User: How can a nanobody hold a surface that mixes charged arginines, an exposed strand edge and a small nonpolar patch? That is the problem at this site on the protein component of ribonuclease P from Alphaproteobacteria.

Target: MRRRADFLALRQAQGCSTKSFLAVKRPRNDDDSTIRFGFTVTKKIGKAVRRNRIRRRLREAARAVGPGHGEPGCDYVLIARAAAADRGWSALLDDLRRALLSLARNPK

Starting nanobody: QWQLVESGGGLVQAGGSLRLSCTASGRIPNLVAEGWYRQTAGNEREWVAYIFSGGSTEYADSVKGRFTISRDNAKNTVYLQMNSLKPEDTAVYYCAAVTIASPNENGLTLKLSWGQGTPVTVSS

Co-folded model of the target and the binder:
């Protein structure tokens, strides 16, 4: 996510906030059935070691939860919050599980 | 190249049971999970259950307590035991394998590979 226009497009897509991250889903409308996860960890969160820890934790959470709860053909972006570094592992998985389930529901 | 072959679909009365099988024809590299999706006419495929390479399982809320996924590694086969079937379980059931396509520090790409599907009809 590099530009304000890209961020605004994601905000027009359905989003779900948790203690650990903001999750945004964007269907790709292509013939590709892959599920893709991106992880945005800004410098405001902390130093490189802390940011790398957050990225690893989010990637491992996506590996564990994505197959069951991610939708084929969709891109997901997890925009990290500082709490992601030290969130209990079970709680982080639950955050992502709930976020993906929320993003799968029809909007009201 | 490996392929997924489903079997076990058919017609069953509500309240009945079926067991679906999915056999992989070869080794699946970078495997994360194997499982099942289902699809009704005019709708997107819906996730049903997964069994992960480490043995843990996950289920969609609509099937918890009624469906059980298991794996027989010797036969390279994943089973979906479907009990207490309801008419709303009527669908084409697809075996799926989930692999890592492009690992990197900034992202994760999961690739789904599908079988041909096996139809299940639950009559009232």
């Amino acid at each position: 996510m590099r530009r304000r226009a890209d961020f605004l497009a994601l905000r027009q897509a359905q989003g779900c906030s948790t203690k650990s991250f903001l999750a945004v889903k964007r269907p790709r409308n292509d013939d590709d059935s892959t599920i893709r996860f991106g992880f945005t960890v800004t410098k405001k969160i902390g130093k490189a070691v802390r940011r790398n820890r957050i990225r690893r934790r989010l990637r491992e959470a996506a590996r564990a939860v994505g197959p069951g709860h991610g939708e084929p053909g969709c891109d997901y972006v997890l925009i990290a919050r500082a709490a992601a570094a030290d969130r209990g592992w079970s709680a982080l998985l639950d955050d992502l599980r709930r976020a993906l389930l929320s993003l799968a529901r029809n909007p009201k | 190249q490996w392929q997924l072959v489903e079997s076990g679909g058919g017609l069953v009365q509500a309240g009945g049971s079926l067991r679906l099988s999915c056999t992989a024809s070869g080794r699946i590299p970078n495997l994360v999970a194997e499982g099942w999706y289902r699809q009704t006419a005019g709708n997107e495929r819906e996730w049903v259950a997964y069994i992960f390479s480490g043995g843990s399982t996950e289920y969609a809320d609509s099937v918890k307590g009624r469906f059980t996924i298991s794996r027989d590694n010797a036969k390279n086969t994943v089973y979906l035991q479907m009990n207490s079937l309801k008419p709303e379980d009527t669908a084409v059931y697809y075996c799926a394998a989930v692999t890592i396509a492009s690992p990197n520090e900034n992202g994760l790409t999961l690739k789904l590979s599908w079988g041909q599907g096996t139809p299940v009809t639950v009559s009232s």

Advisor: Every structure and outcome here is computed, with no experimental check. Numbering runs sequentially along each chain, without an antibody scheme.

In the starting model, the binder's CDR3 lies along a target strand, with N106, L108 and L110 making backbone hydrogen bonds to target F39, F37 and I35, respectively. Binder Y50, F52 and V98 gather around target P67, and binder E58 forms a salt bridge with target R97.

User: Could N to S at position 104, with L to Y at position 110, cost the binder some of its grip?

Advisor: Yes, the predicted grip loosens greatly, and the start remains the incumbent. In the starting CDR3, N104 only grazes target R59, while L110 rests against target G66 and P67. The mutant has no reliable modelled pose. A tyrosine ring may be too bulky at 110, but the two mutations cannot be judged separately.

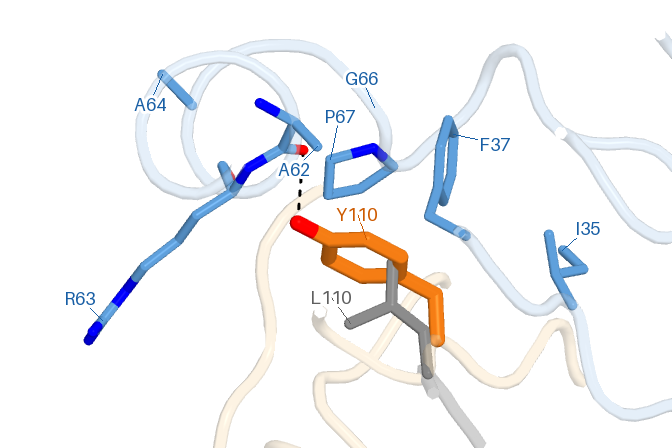
L to Y at position 110 near target I35, G66 and P67, with the old side chain gray, the new one orange and target residues blue. The close-ups each come from a single predicted structure, whose polar contacts are dashed; the discussion ignores those that don't recur across predictions.

User: Does I to T at position 100 compromise recognition of the target?

Advisor: No, predicted recognition improves, and this mutant becomes the incumbent. The CDR3 isoleucine lies against target R63, whereas threonine hardly reaches it. A smaller, polar side chain may be a better neighbour for that charged group.

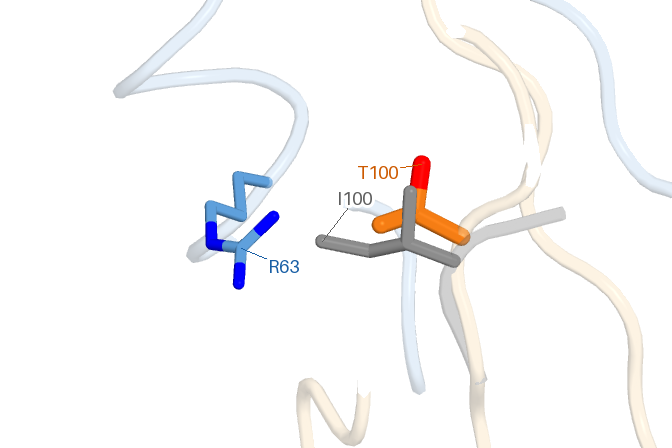
I to T at position 100 beside target R63.

User: Is the binder worse than the incumbent after E to Y at position 58?

Advisor: Yes, it is predicted to bind worse, so E58 stays. This CDR2 glutamate pairs with target R97, which tyrosine merely brushes. Losing a negative charge beside the arginine is the likely cost.

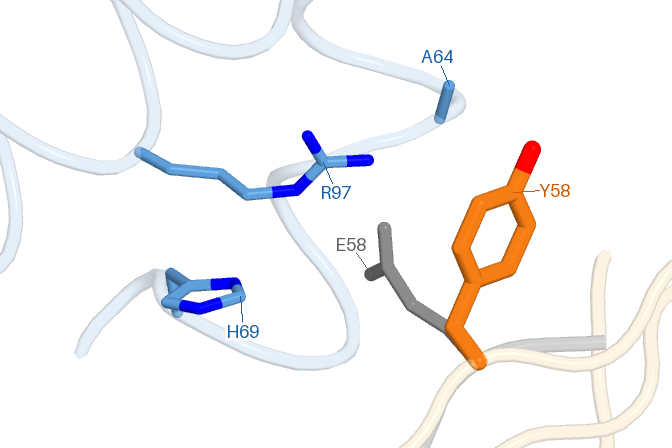
E to Y at position 58 with target A64, H69 and R97.

User: Is it true that S to R at position 56 would leave binding unaffected?

Advisor: No, binding is expected to rise, and R56 is carried forward. The CDR2 serine has no lasting target contact, while arginine reaches target A64, lying against it and hydrogen bonding to its backbone. That gain apparently outweighs placing a positive charge near target R97.

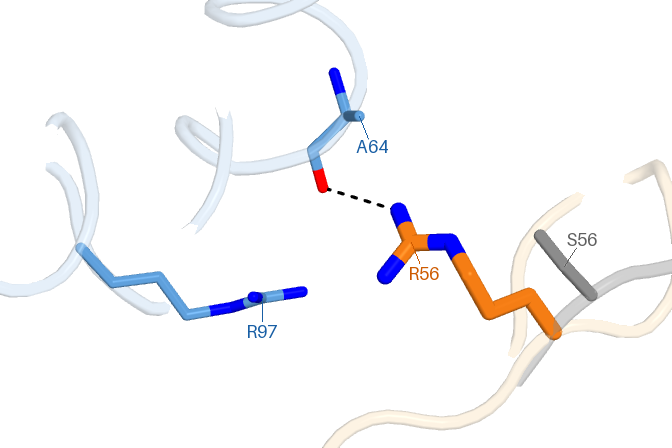
S to R at position 56 with target A64 and R97.

User: Up, down, or flat: binding after L to D at position 108?

Advisor: Far down in the prediction, so L108 stays. This CDR3 leucine nestles among target F39, R59, A62 and R63. Aspartate keeps the backbone bond to target F37 and the contact with R59, and even forms a salt bridge with R63, but it leaves F39 and A62. Binder R56 also stops resting on target A64. The ion pair probably cannot repay the cost of stripping water from a carboxylate and losing nonpolar packing.

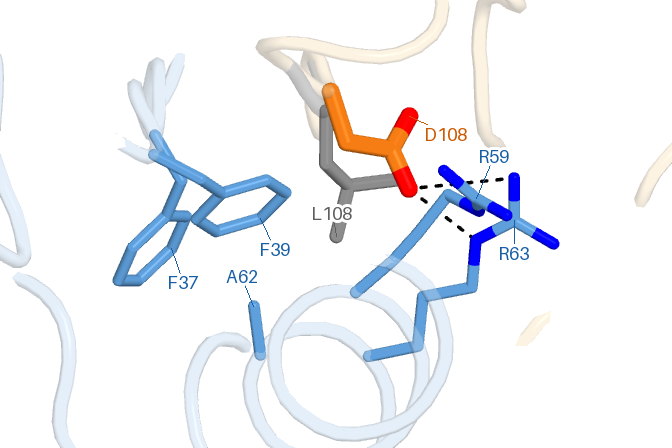
L to D at position 108 among target F37, F39, R59, A62 and R63.

User: Could P to S at position 103, with N to T at position 104, loosen the grip?

Advisor: No, the modelled grip tightens, and both CDR3 mutations join the incumbent. P103 has no steady partner, whereas S103 hydrogen bonds to target R63. Position 104 goes from grazing target R59 to bonding with it through the binder's backbone. Binder T100 also gains a hydrogen bond to target R63, though binder L108 loses contact with target R59. Removing proline may let the loop settle around the arginines, but neither mutation can take sole credit.

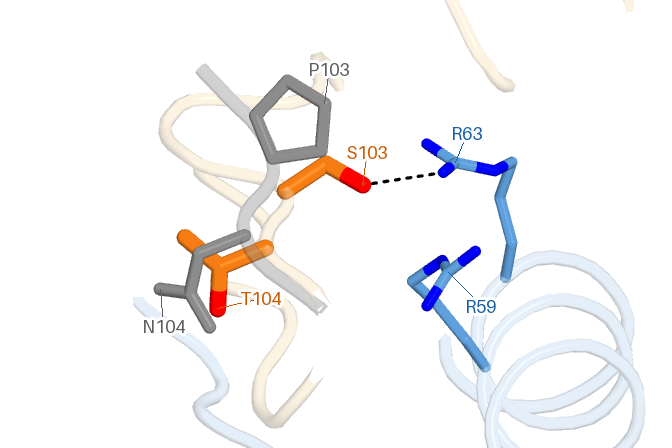
P to S at position 103 and N to T at position 104, with target R59 and R63.

User: Does Y to H at position 50, with T to W at position 100, compromise recognition?

Advisor: Yes, predicted recognition suffers, and neither is kept. In CDR2, Y50 covers target P67 and G68, while histidine touches only P67. Tryptophan at 100 leans on target R63 in place of threonine's hydrogen bond, and binder L112 loses a backbone bond to target S33. Either mutation, or both, could be responsible.

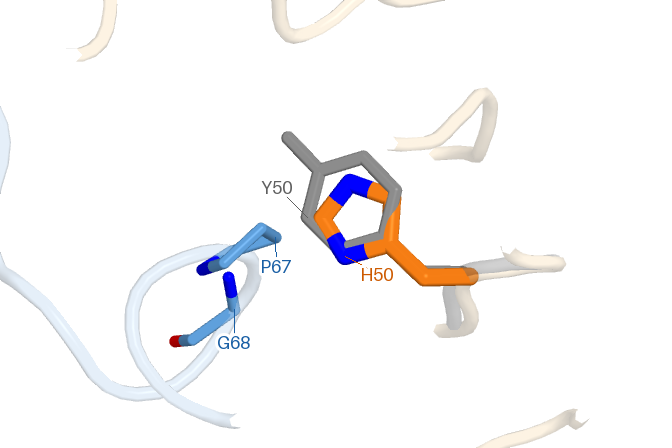
Y to H at position 50 beside target P67 and G68.

User: Does L to K at position 110 make a worse binder than the incumbent?

Advisor: Yes, a far worse one by prediction, so L110 stays. Leucine bonds to target I35 through its backbone and sits on target G66 and P67. With lysine, the binder cannot be placed with confidence, so its new contacts are unknown. This single mutation suggests that the spot accommodates a charged side chain poorly.

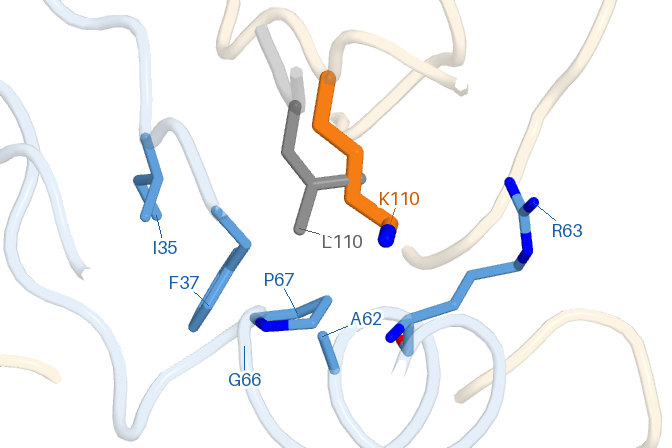
L to K at position 110, laid onto the incumbent's pose, near target I35, G66 and P67.

User: Would S to Q at position 103 leave binding unaffected?

Advisor: Yes, computed binding is essentially unaffected, and S103 stays. Glutamine preserves the hydrogen bond to target R63 and adds contact with target R59. Either polar side chain seems to serve.

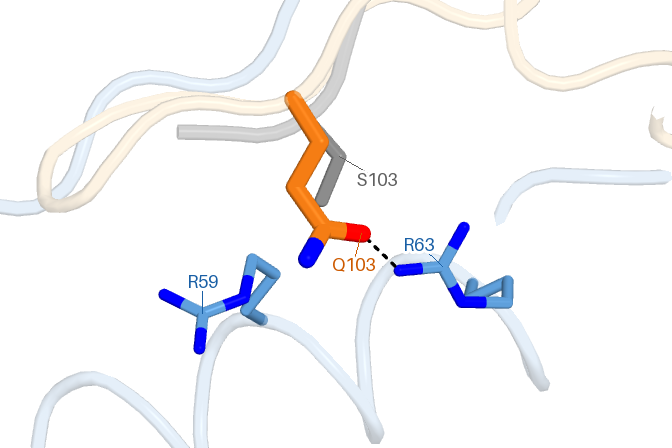
S to Q at position 103 with target R59 and R63.

User: Up, down, or flat after L to Y at position 108?

Advisor: Flat, as modelled, so the incumbent stands. Tyrosine keeps the backbone bond to target F37 and the packing against F39, A62 and R63, while trading side-chain contact with F37 for R59. Binder T100 and S103 lose their hydrogen bonds to target R63. Unlike aspartate, the ring presumably supplies enough nonpolar surface to replace leucine.

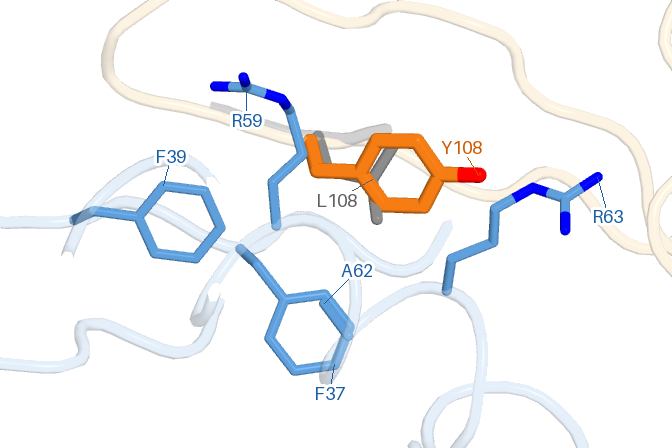
L to Y at position 108 among target F37, F39, R59, A62 and R63.

User: Could E to D at position 58 cost some grip?

Advisor: No, the predicted grip stays as before, and E58 is retained. The shorter acid gives up the salt bridge with target R97 and hydrogen bonds to target H69. Taken with the tyrosine mutant, this suggests that an acid suits the position, with some freedom in its partner.

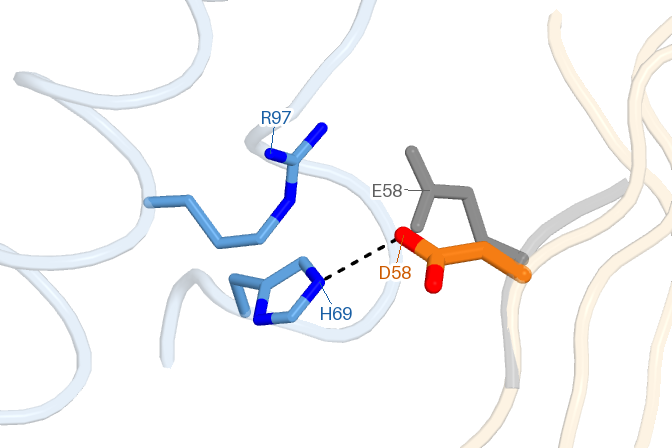
E to D at position 58 with target H69 and R97.

User: Does G to Y at position 107 compromise recognition?

Advisor: No, modelled recognition is unaffected, and G107 stays. This CDR3 glycine skims target F37, G38, F39 and R59, while tyrosine settles against G38. There appears to be room for a ring, but little reward for it.

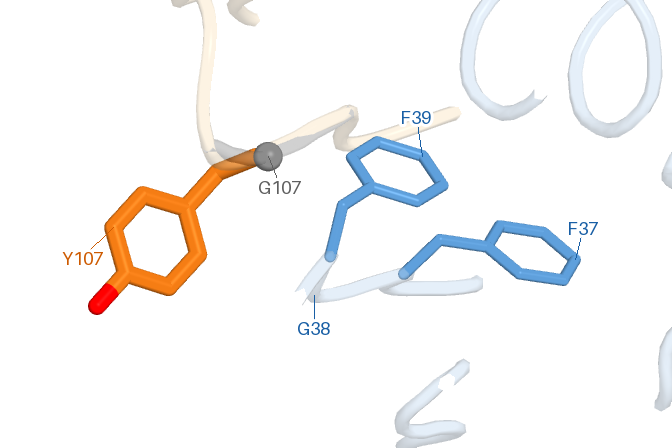
G to Y at position 107 along target F37, G38 and F39.

User: Is the binder worse after L to M at position 110?

Advisor: No, it is predicted to bind about the same, and L110 stays. Methionine preserves the backbone bond to target I35 and the contacts with G66 and P67, and also reaches F37 and R63. Meanwhile, binder L108 loses its packing against target F37, as binder K111 does against target T34. A flexible, nonpolar chain seems to fit where charged lysine does not.

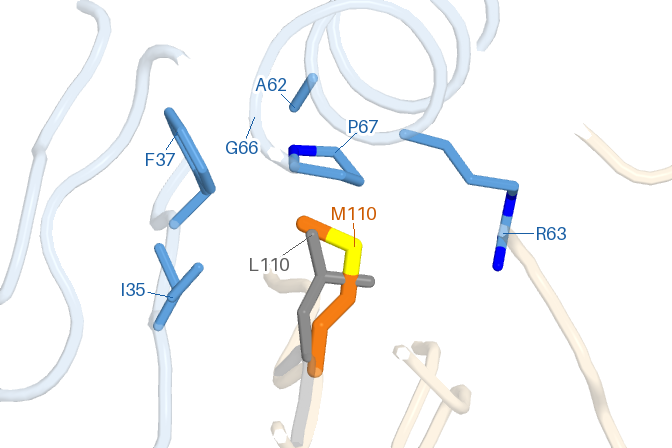
L to M at position 110 among target I35, F37, R63, G66 and P67.

User: Is it true that L to I at position 112 would leave binding unaffected?

Advisor: Yes, expected binding hardly moves, so L112 remains. Both CDR3 residues bond through the backbone to target S33 and touch target P72. Isoleucine adds contact with target I35, without evident benefit.

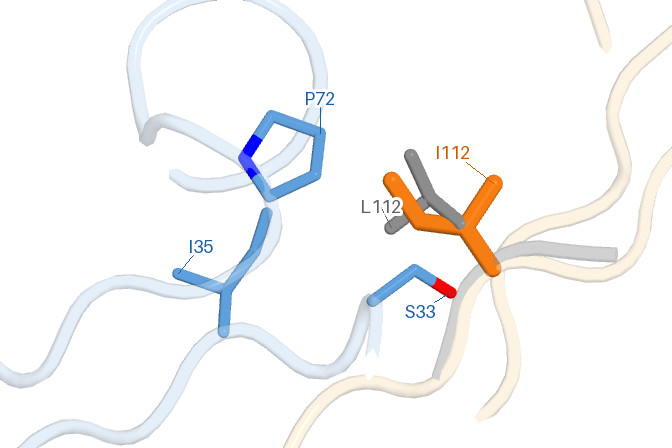
L to I at position 112 with target S33, I35 and P72.

User: Up, down, or flat: binding after Y to I at position 50?

Advisor: Up, by prediction, and this mutant is the new incumbent. Isoleucine covers target P67 and G68 just as tyrosine does, so its own contacts do not explain the gain. Elsewhere, binder E58 gains a hydrogen bond to target H69. In the binder's framework, Y37 now meets target P72, and W114 hydrogen bonds to target S33. The smaller side chain may let this whole face seat more closely.

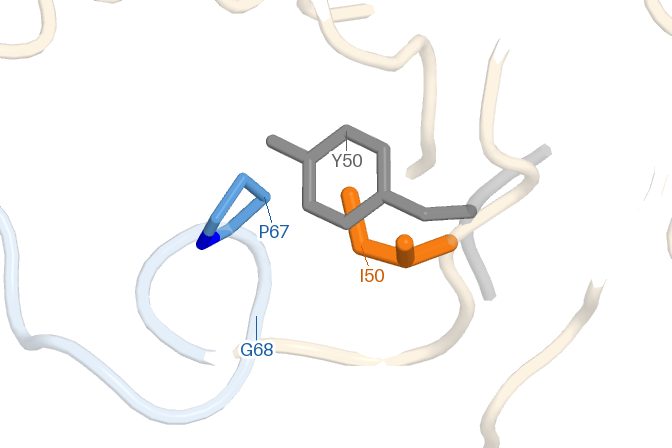
Y to I at position 50 beside target P67 and G68.

User: Could I to Y at position 50, with T to I at position 109, weaken the grip?

Advisor: Yes, the computed grip loosens, so I50 and T109 stay. Position 50 still touches target P67 and G68, and position 109 in CDR3 still touches target T34 and R36. However, binder Y37 parts from target P72, and binder W114 from target S33. Restoring tyrosine plausibly undoes the previous gain, while the effect of I109 alone is unknown.

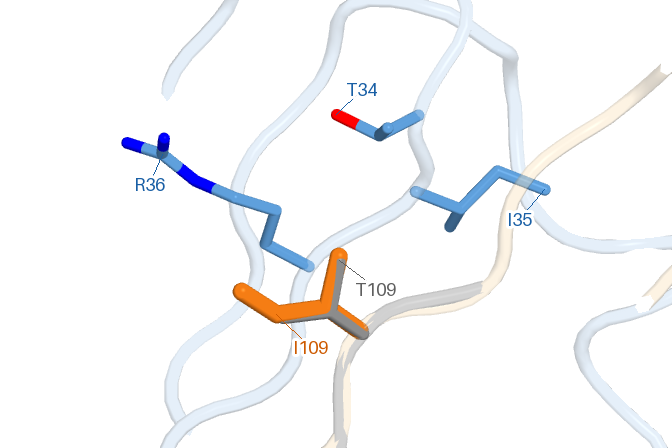
T to I at position 109 along target T34, I35 and R36.

User: With I50 in the binder, does L to I at position 112 compromise recognition?

Advisor: No, predicted recognition is again unaffected, and L112 stays. Here both isomers contact target I35 and P72 and keep the backbone bond to target S33. Binder E58 loses its hydrogen bond to target H69, at no apparent cost.

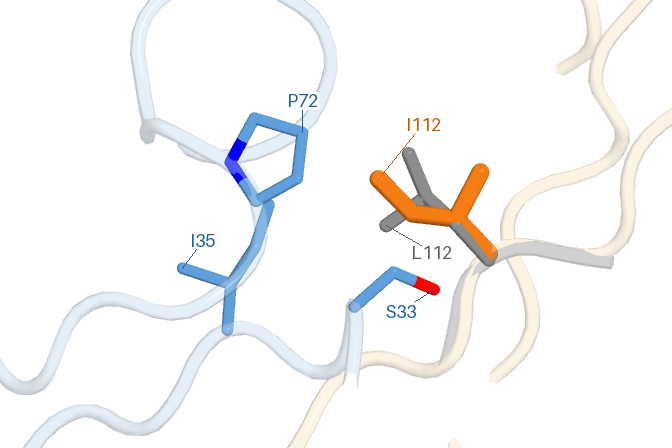
L to I at position 112 near target S33, I35 and P72.

User: Is the binder worse than the incumbent after K to Q at position 111?

Advisor: No, modelled binding is about the same, and K111 stays. Either CDR3 side chain lies against target T34, which suggests that the charge matters little here.

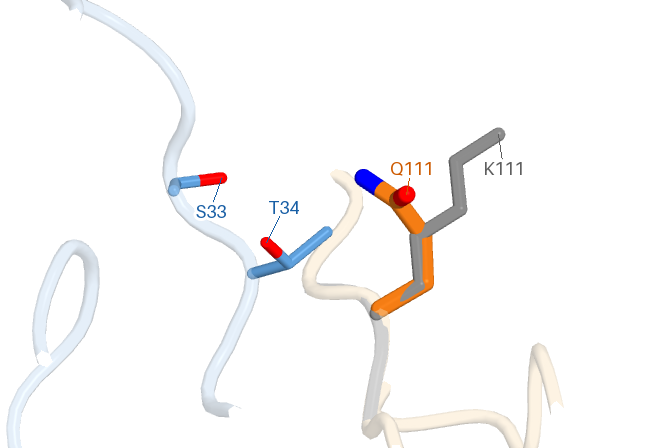
K to Q at position 111 beside target S33 and T34.

User: Which design comes out best overall?

Advisor: The incumbent carrying Y to I at position 50, S to R at position 56, I to T at position 100, P to S at position 103 and N to T at position 104. It is predicted to bind far better than the start, with a confidently modelled interface.

Final nanobody: QWQLVESGGGLVQAGGSLRLSCTASGRIPNLVAEGWYRQTAGNEREWVAIIFSGGRTEYADSVKGRFTISRDNAKNTVYLQMNSLKPEDTAVYYCAAVTTASSTENGLTLKLSWGQGTPVTVSS

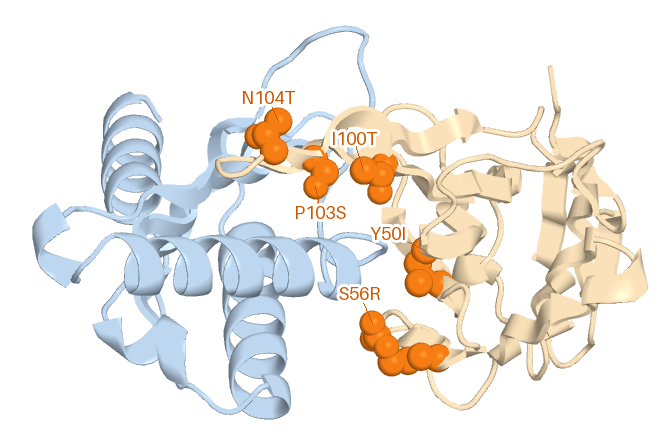
The whole final complex, with the target pale blue, the binder pale orange and side chains that differ from the start as orange spheres.

User: What does this target want from a binder?

Advisor: The predictions favor a CDR3 that pairs its backbone with the target strand from I35 to F39, anchored by largely nonpolar side chains: leucine or tyrosine at binder position 108, and leucine or methionine at 110. Facing target R59 and R63, they favor polar binder residues, namely T100 and the combination of S103 and T104. In CDR2, they favor isoleucine at 50 over target P67 and G68, arginine at 56 reaching the backbone of target A64, and an acid at 58 near target H69 and R97. Binder positions 107, 111 and 112 tolerate the substitutions tried.

Above all, the predictions argue against aspartate at 108 and lysine at 110, and less strongly against tyrosine at 58. Tyrosine at 110, histidine at 50 and tryptophan at 100 are suspect, though each appears only in a double mutant. Even on this arginine-rich target, the favored designs keep charge out of the two nonpolar anchors.